A binder to this site on ribosomal protein uL22, from the Terrabacteria group, has to satisfy two kinds of chemistry at once. The largely helical surface exposes leucine, valine and tyrosine side chains, while lysines and acidic residues lie close by and are costly to bury without a partner.

Target sequence: MEAKAVTKYIGISATKMRYVVELVKDKKVEDAVNLLSLTPKYAAVYVKKAIQSAAANASNNLKIKEDDLFISKIYVTQGPTQKRFRPRARGRADRERKRSSHLFVWVSDGKTEEVKKIGSKSKS

Starting antibody Fv: VH: EVQLQQSGPELVKPGASVKMSCKASGYTSKYYFMHWVKQKPGQGLEWIGFIISGLPVIKYNEKFKGKATLTSDKSSSTAYMELSSLTSKDSAVYYCARLRNPLSPESYWGQGTTLTVSS VL: DVLMTQTPLSLPVSLGDQASISCRSSQSLDDDDDKLLLEWYLQKPGQSPKLLIYKASNRFSGVPDRFSGSGSGTDFTLKISRVEAEDLGVYYCFQEQFFLFTFGGGTKLEIK

Predicted starting complex, target first:
């Protein structure tokens, strides 16, 4: 059985998000949350929140203990890029582009035969 | 009170492999980054890679891919580094280090393991 | 790959002098998404490296206030206001980007 969480329009580039996502692929939810708590990156905060949200969905809706969950699928897509101008000191032109990303997380207990995909609950 | 105790000095012949250890004590955390660093005599520090203790999560400096292999043992709180196909260029002091992170503001280094590769 | 260039390679001083050590990165370490990881280490002869400064400017616990760090972007500086004999050794800057870590080449602080 599996549960999902989707977080869209994260104000961090897909590239930065992917470096953090690669640390936690296929890991147990408990291990991933502990690892991301060690990781000094803002992207780690968003990835941790999304994993916890997917785990909460599994716990609340499927009655699966967090100890039994692992990250079965996780990936990042590129979101919209904004160009913006700010009054500021000279030399900051390269910070005029603001990238974003979308994060998709699935958690599972490994018992996929019984999984019913009736009306996915996770939406952005 | 965290301590990193490294294995003793090694004297080996070219072409051999060596496996050195770094045992951590005083930790209550299950997971931490363990870094490995090389220093040739009279030269600077060179980052080799890290392993996250307790997980198969490893990152290498490209220069050391194929040369170094990082592993860990959860039950003994010990990280390992194996160096293969040794040459005289591998003669160095090798450190393990736990660097600062959000959950632990401390910085700890092992005492170093001296590797001498000689005929 | 971020390269860290330290200057000077050797810095001869008299005790009591001010010392200044530069570290320059090949790309900006400014990070409006993440915490800056720019650190300074001192390695005294025969010892393991010890942390002096983290986040470019924060002194680590037990480090005397004669040590100060500054800088942003690509240019970082470590200053010692009054060099003491215990300060002699090799200084390294250290950075992280994308889980890849790099030491600078080192600066040897030594007596004239």
């Amino acid at each position: 059985m599996e549960a999902k969480a989707v977080t869209k329009y994260i104000g961090i580039s897909a590239t930065k998000m992917r470096y953090v996502v690669e640390l936690v692929k296929d890991k147990k939810v408990e291990d991933a949350v502990n690892l991301l708590s060690l990781t000094p990156k803002y992207a780690a905060v968003y990835v941790k929140k999304a994993i916890q949200s997917a785990a909460a969905n599994a716990s609340n809706n499927l009655k699966i203990k967090e100890d039994d969950l692992f990250i079965s699928k996780i990936y990042v897509t590129q979101g919209p890029t904004q160009k913006r101008f700010r009054p500021r000191a000279r030399g900051r032109a390269d910070r005029e582009r603001k990238r974003s990303s979308h994060l998709f997380v699935w958690v599972s207990d490994g018992k996929t035969e019984e999984v019913k995909k009736i009306g996915s609950k996770s939406k952005s | 009170e965290v301590q990193l105790q490294q294995s003793g000095p090694e004297l080996v012949k070219p072409g051999a492999s060596v496996k050195m250890s770094c045992k951590a004590s005083g930790y209550t955390s299950k997971y931490y980054f363990m870094h490995w660093v090389k220093q040739k005599p009279g030269q600077g520090l060179e980052w080799i890679g890290f392993i996250i203790s307790g997980l198969p999560v490893i990152k290498y400096n490209e220069k050391f891919k194929g040369k170094a292999t990082l592993t860990s043992d959860k039950s003994s709180s010990t990280a390992y580094m194996e160096l293969s196909s040794l040459t005289s260029k591998d003669s160095a002091v090798y450190y393990c280090a736990r660097l600062r992170n959000p959950l632990s503001p401390e910085s700890y280094w092992g005492q170093g393991t001296t590797l001498t590769v000689s005929s | 790959d971020v390269l860290m260039t330290q200057t000077p390679l050797s810095l001869p001083v008299s005790l009591g002098d001010q010392a200044s050590i530069s570290c320059r990165s090949s790309q900006s370490l400014d990070d409006d998404d993440d915490k800056l990881l720019l650190e300074w280490y001192l390695q005294k002869p025969g010892q393991s490296p010890k942390l002096l400064i983290y986040k470019a400017s924060n002194r680590f616990s037990g480090v005397p206030d004669r040590f100060s760090g500054s800088g942003s972007g690509t240019d970082f500086t470590l200053k010692i206001s009054r060099v003491e004999a215990e300060d002699l050794g090799v200084y390294y800057c250290f950075q992280e980007q994308f889980f890849l870590f790099t030491f600078g080449g080192g600066t040897k602080l030594e007596i004239k």

All structures and binding outcomes here are computed, and none comes from an assay. Numbering is sequential along each chain, and binder residues are marked VH or VL.

In the starting model, VH covers the target helix bearing Asp31, Leu35 and Leu38, and the loop through Thr39 and Pro40. VL meets target Tyr19, Val20 and Leu23 and sets carboxylates against target Lys16 and Lys41. Each mutant is built on the incumbent, the best design so far, and compared with it.

## VH P56W

With VH P56W, predicted binding holds about steady. VH Pro56 in CDR-H2 rests against target Lys27, whereas tryptophan only grazes it. The larger ring finds no new partner, which suggests a tolerant position at the rim. Proline stays.

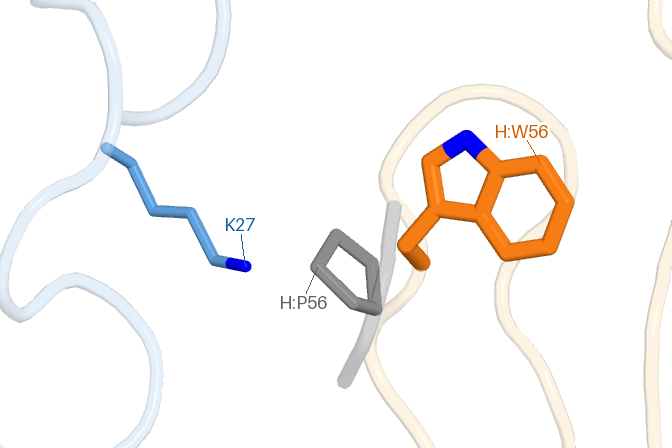
VH P56W beside target Lys27, with the old side chain gray, the new one orange and target residues blue. Dashes in these pictures mark polar contacts in a single prediction; the discussion ignores those that don't recur across predictions.

## VL F99L

The computed effect of VL F99L is unfavorable for binding. VL Phe99 in CDR-L3 lies against target Tyr19, Val20, Leu23, Thr39 and Lys41. Leucine reaches only Leu23, and the hydrogen bond from VL Asp34 to the backbone of target Tyr42 also disappears. Leucine is hydrophobic but probably too small to span this patch, and it is dropped.

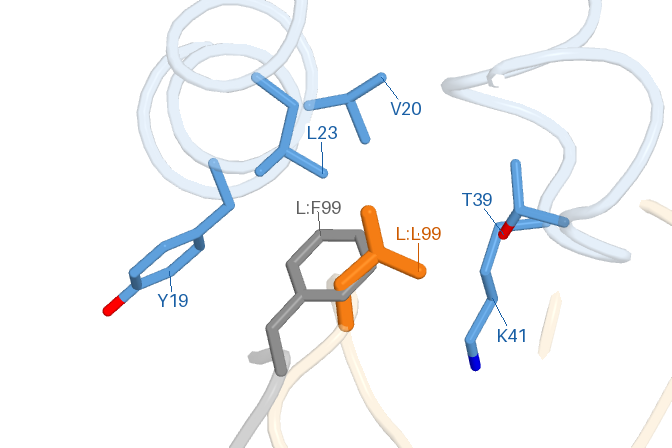
VL F99L with target Tyr19, Val20, Leu23, Thr39 and Lys41.

## VH Y31R + VL F99R

Predicted binding after VH Y31R + VL F99R is far worse than the incumbent's, and the mutant cannot be placed reliably on the target. The pair removes VH Tyr31, which hydrogen-bonds to target Asp31 and touches Asn34, along with the VL Phe99 ring. A positive charge in a nonpolar patch beside target Lys41 is a plausible liability, but the blame cannot be divided.

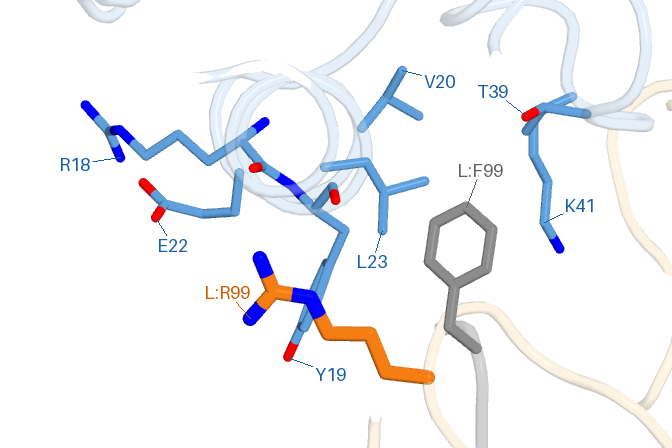
VL F99R laid onto the earlier design's pose, near target Tyr19, Val20, Leu23 and Lys41.

## VL D34R + VL F99S

Once VL D34R + VL F99S is introduced, the modelled interaction weakens sharply, with no dependable binding geometry. VL Asp34 in CDR-L1 had touched target Lys41 and bonded to the Tyr42 backbone. Arginine reverses the charge next to that lysine, and serine offers little to replace the phenyl ring. Either could be damaging, and neither is kept.

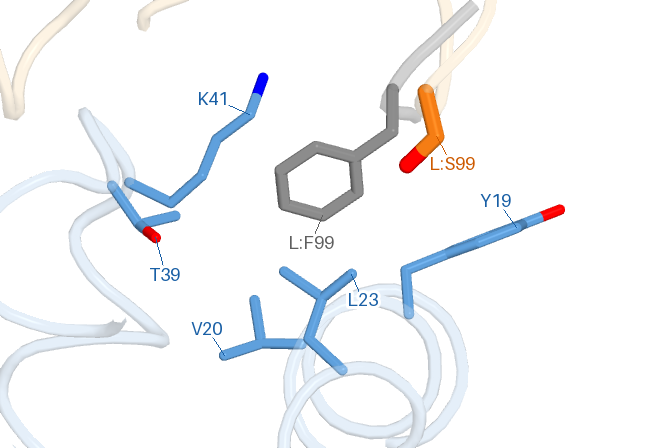
VL F99S laid onto the earlier design's pose, near target Tyr19, Val20, Leu23, Thr39 and Lys41.

## VH P102Y + VL F99Y

For the VH P102Y + VL F99Y mutant, the expected strength of binding shrinks, and its placement is uncertain. In the incumbent, VH Pro102 in CDR-H3 fits against target Leu38, Thr39 and Pro40. Tyrosine may crowd that spot, while at VL 99 it brings a hydroxyl into mostly nonpolar surroundings. Neither explanation is tested alone.

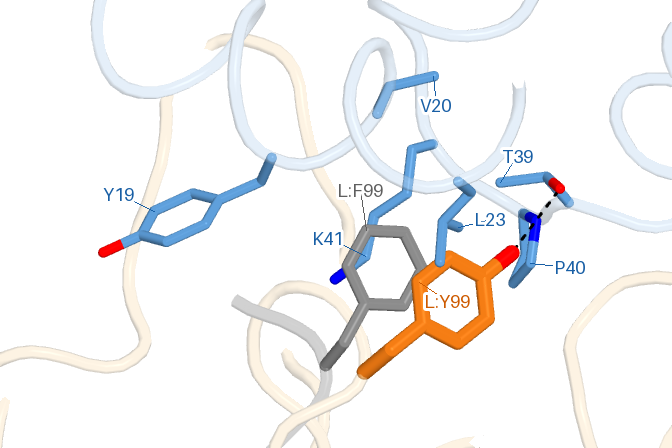
VL F99Y with target Tyr19, Val20, Leu23, Thr39, Pro40 and Lys41.

## VL F99M

With VL F99M, predicted binding deteriorates. Methionine keeps contact with target Leu23 and Thr39 but gives up Tyr19, Val20 and Lys41. Like leucine, it covers only part of the patch, so the breadth of the phenyl ring appears to matter. VL Phe99 stays.

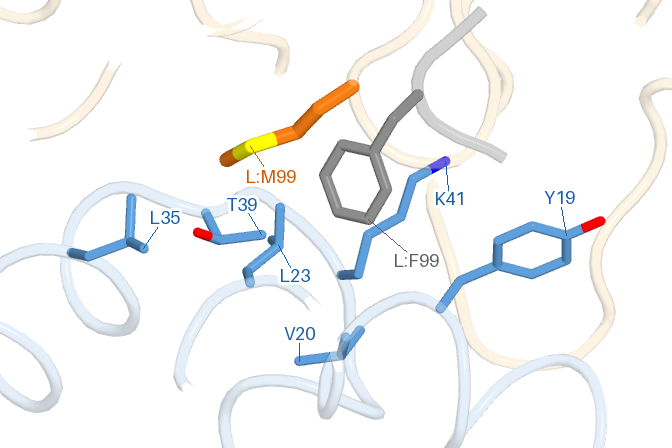
VL F99M with target Tyr19, Val20, Leu23, Leu35, Thr39 and Lys41.

## VL F98D

The computed effect of VL F98D is favorable for binding. VL Phe98 touched only target Tyr19. Aspartate keeps that contact and adds a salt bridge to target Lys16, so this position seems better used for charge pairing than for aromatic bulk. In CDR-H3, VH Asn101 gains contact with target Pro40, and VH Leu103 with Thr39 and Pro40. This mutant becomes the incumbent.

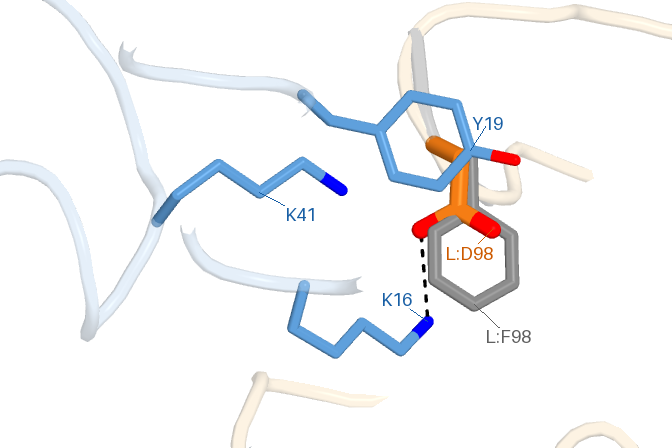
VL F98D with target Lys16, Tyr19 and Lys41.

## VH R100P

Predicted binding after VH R100P is worse than the incumbent's. Neither arginine nor proline makes a lasting contact with the target, but VH Leu103 loses its contact with target Thr39. Proline restricts the backbone and may reshape CDR-H3, an indirect effect that the contacts only hint at. VH Arg100 stays.

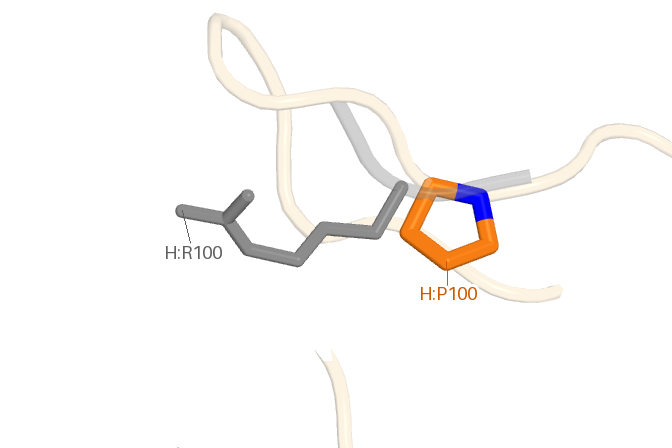
VH R100P, with no target residue close enough to be drawn.

## VH N101L

Once VH N101L is introduced, the modelled interaction weakens greatly. VH Asn101 sits against target Pro40, which leucine hardly reaches. Farther away, VH Leu55 leaves target Leu35, and the salt bridge from VL Asp98 to target Lys16 breaks. Losses in both chains suggest that the small polar asparagine helps seat the whole Fv, so it is retained.

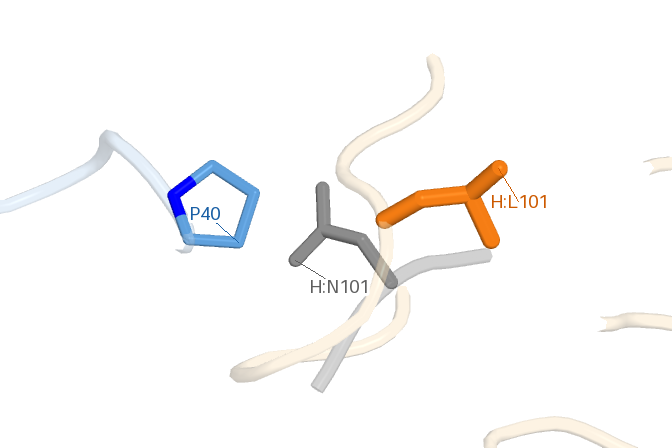
VH N101L beside target Pro40.

## VH F33V + VH V57W

For the VH F33V + VH V57W mutant, the expected strength of binding shrinks drastically, and no trustworthy complex emerges. In the incumbent, VH Phe33 meets target Leu38 and Pro40, and VH Val57 meets Leu35. Valine could leave a gap and tryptophan could clash with the helix, but their effects cannot be separated. Both are discarded.

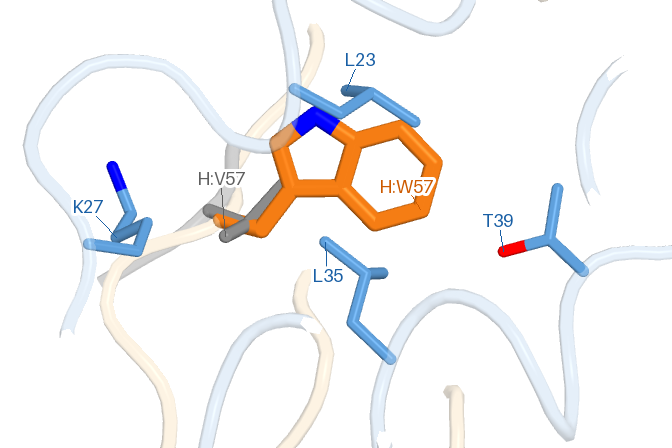
VH V57W laid onto the earlier design's pose, near target Leu23, Lys27, Leu35 and Thr39.

## VH F33Y

With VH F33Y, predicted binding improves. The CDR-H1 ring still lies against target Leu38, and although the Pro40 contact goes, tyrosine forms a hydrogen bond to Thr39. The added hydroxyl probably pays off because it finds a polar partner beside the hydrophobic surface. This mutant is the new incumbent.

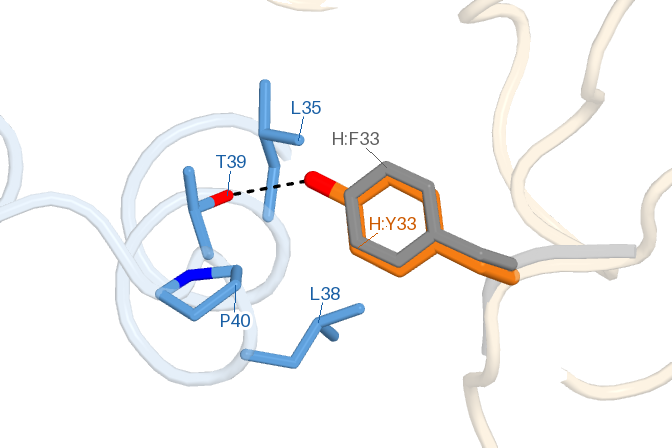
VH F33Y with target Leu35, Leu38, Thr39 and Pro40.

## VH I52L + VH P102S

The computed effect of VH I52L + VH P102S is strongly unfavorable for binding. VH Leu52 keeps isoleucine's contact with target Leu35 and adds Leu38, while VH Ser102 only brushes Pro40, as proline does in this comparison. VH Tyr31 gains target Leu38 and VH Leu55 gains Asn34, but the hydrogen bond from VH Tyr33 to target Thr39 is lost. The added contacts may reflect a shifted, poorer fit, for which neither substitution can be singled out. The incumbent stands.

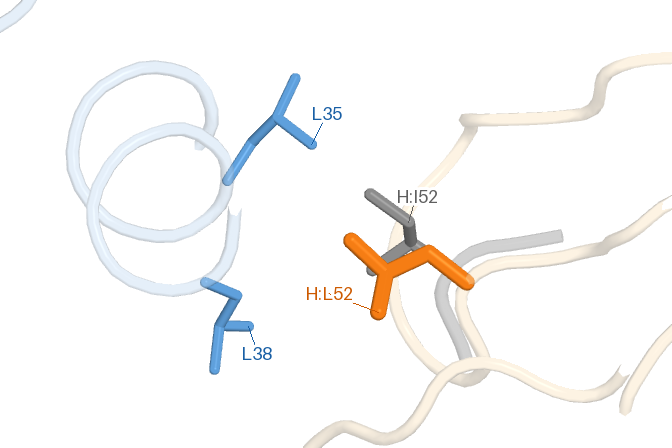
VH I52L with target Leu35 and Leu38.

## VH S29F + VH L103K

Predicted binding after VH S29F + VH L103K is better than the incumbent's. VH 29 has no stable target contact as either serine or phenylalanine. VH Lys103 keeps leucine's contact with target Leu38 but gives up Thr39 and Pro40. VH Tyr33 also loses target Leu38, and VH Asn101 loses Pro40.

The gains are in CDR-H1, where VH Lys30 recovers the starting model's salt bridge to target Asp31 and VH Tyr31 settles against Asp31 and Leu35. That loop may be better seated, though neither substitution can claim the credit alone. Both are carried forward.

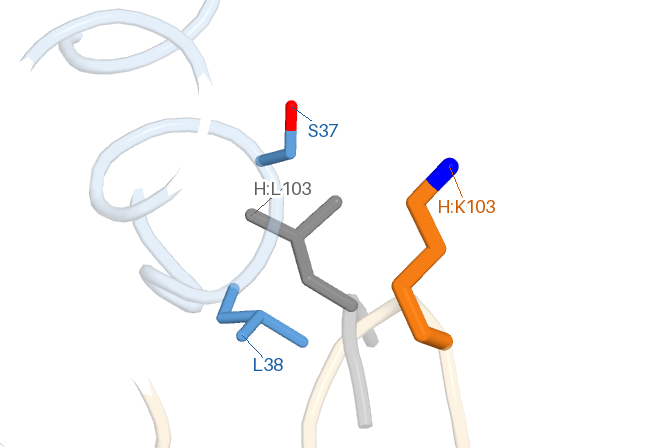
VH L103K with target Ser37 and Leu38, the old binder laid onto the new pose.

## VH V57L + VL F99Y

Once VH V57L + VL F99Y is introduced, the modelled interaction weakens severely and the binding geometry becomes unreliable. VH Val57 and VL Phe99 both touch target Leu23 in the incumbent, so enlarging them together may overfill that space. Tyrosine at VL 99 again comes with a second substitution, leaving its own cost unknown. Neither is adopted.

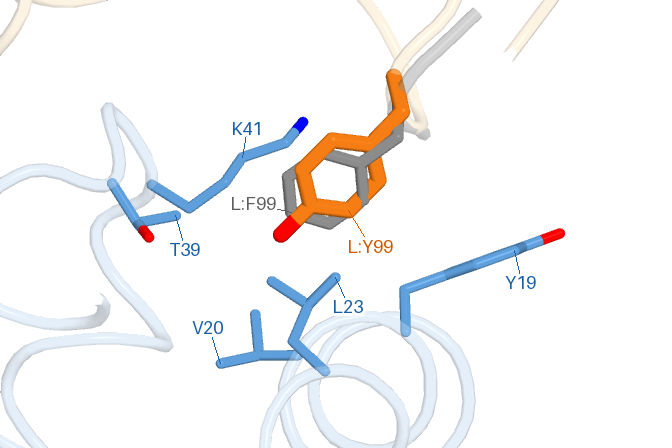
VL F99Y with target Tyr19, Val20, Leu23, Thr39 and Lys41.

## VH I52F + VL D34Y

For the VH I52F + VL D34Y mutant, the expected strength of binding shrinks steeply. VH Phe52 touches target Leu35, as isoleucine did. VL Tyr34 leans on target Tyr42, where aspartate only skimmed Lys16, Pro40, Lys41 and Tyr42. VH Leu55 gains target Lys27, but VH Lys30 and VH Tyr31 both let go of target Asp31. One or both new rings may push the Fv away from that polar anchor, and the pair is rejected.

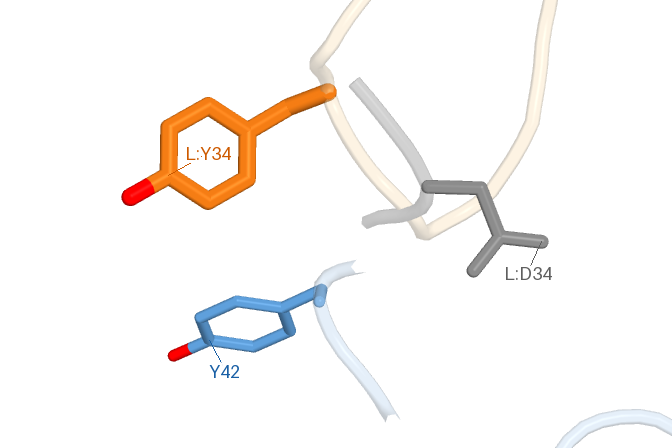
VL D34Y with target Tyr42, the old binder laid onto the new pose.

## VH P102V

With VH P102V, predicted binding deteriorates. Valine keeps proline's contacts with target Leu38 and Pro40, loses Thr39, and forms a backbone-to-backbone hydrogen bond with Leu38. VH Tyr31 gains a hydrogen bond to target Asn34 but leaves Leu35, VH Tyr33 trades close contact with Thr39 for Leu35, and VH Leu55 reaches Lys27. These exchanges do not clearly explain the decline. Proline's rigidity may be worth more than the new bonds, and it stays.

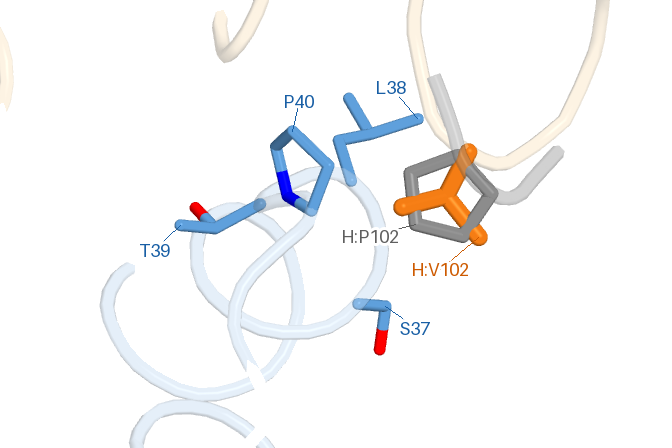
VH P102V with target Ser37, Leu38, Thr39 and Pro40.

## The resulting design

The best design carries VL F98D, VH F33Y and VH S29F + VH L103K. It is predicted to bind far better than the starting Fv, and its interface is modelled with confidence.

Final sequence: VH: EVQLQQSGPELVKPGASVKMSCKASGYTFKYYYMHWVKQKPGQGLEWIGFIISGLPVIKYNEKFKGKATLTSDKSSSTAYMELSSLTSKDSAVYYCARLRNPKSPESYWGQGTTLTVSS VL: DVLMTQTPLSLPVSLGDQASISCRSSQSLDDDDDKLLLEWYLQKPGQSPKLLIYKASNRFSGVPDRFSGSGSGTDFTLKISRVEAEDLGVYYCFQEQDFLFTFGGGTKLEIK

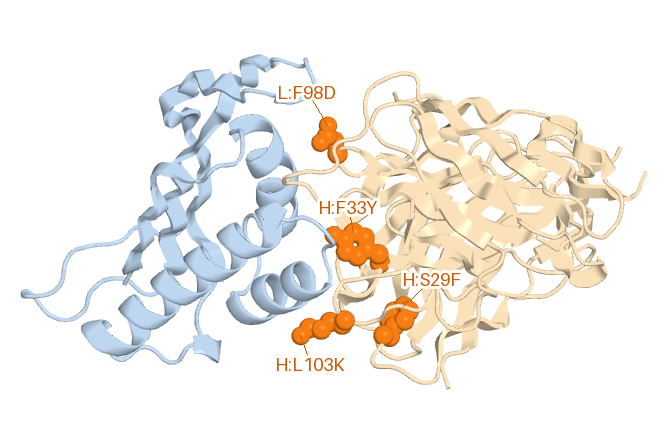
The whole final complex, with the target pale blue, the binder pale orange and side chains that differ from the start as orange spheres.

## What the predictions favor

At the hydrophobic center, the predictions favor phenylalanine at VL 99, spanning target Tyr19, Val20, Leu23, Thr39 and Lys41. Against target Leu38, Thr39 and Pro40, they favor proline at VH 102, supported by Asn101 and by a VH 33 tyrosine that hydrogen-bonds to Thr39. Aliphatic VH Ile52, Leu55 and Val57 cover target Leu35 and Leu23, though their individual importance is untested.

Around that center, the models favor complementary charge: VL Asp98 for target Lys16, VL Glu96 for Lys41, VL Asp33 for Lys98, and VH Lys30, helped by Tyr31, for Asp31. VH Phe29 and Lys103 are supported only as a pair.

The predictions argue against aliphatic replacements at VL 99 and against disturbing VH 100 to 102. Extra bulk at VH 52 or 57 and removal of VL Asp34 also warrant caution, although that evidence comes only from double mutants. A new contact is a poor guide to predicted binding when it comes at the cost of the polar links to target Lys16, Asp31 or Thr39.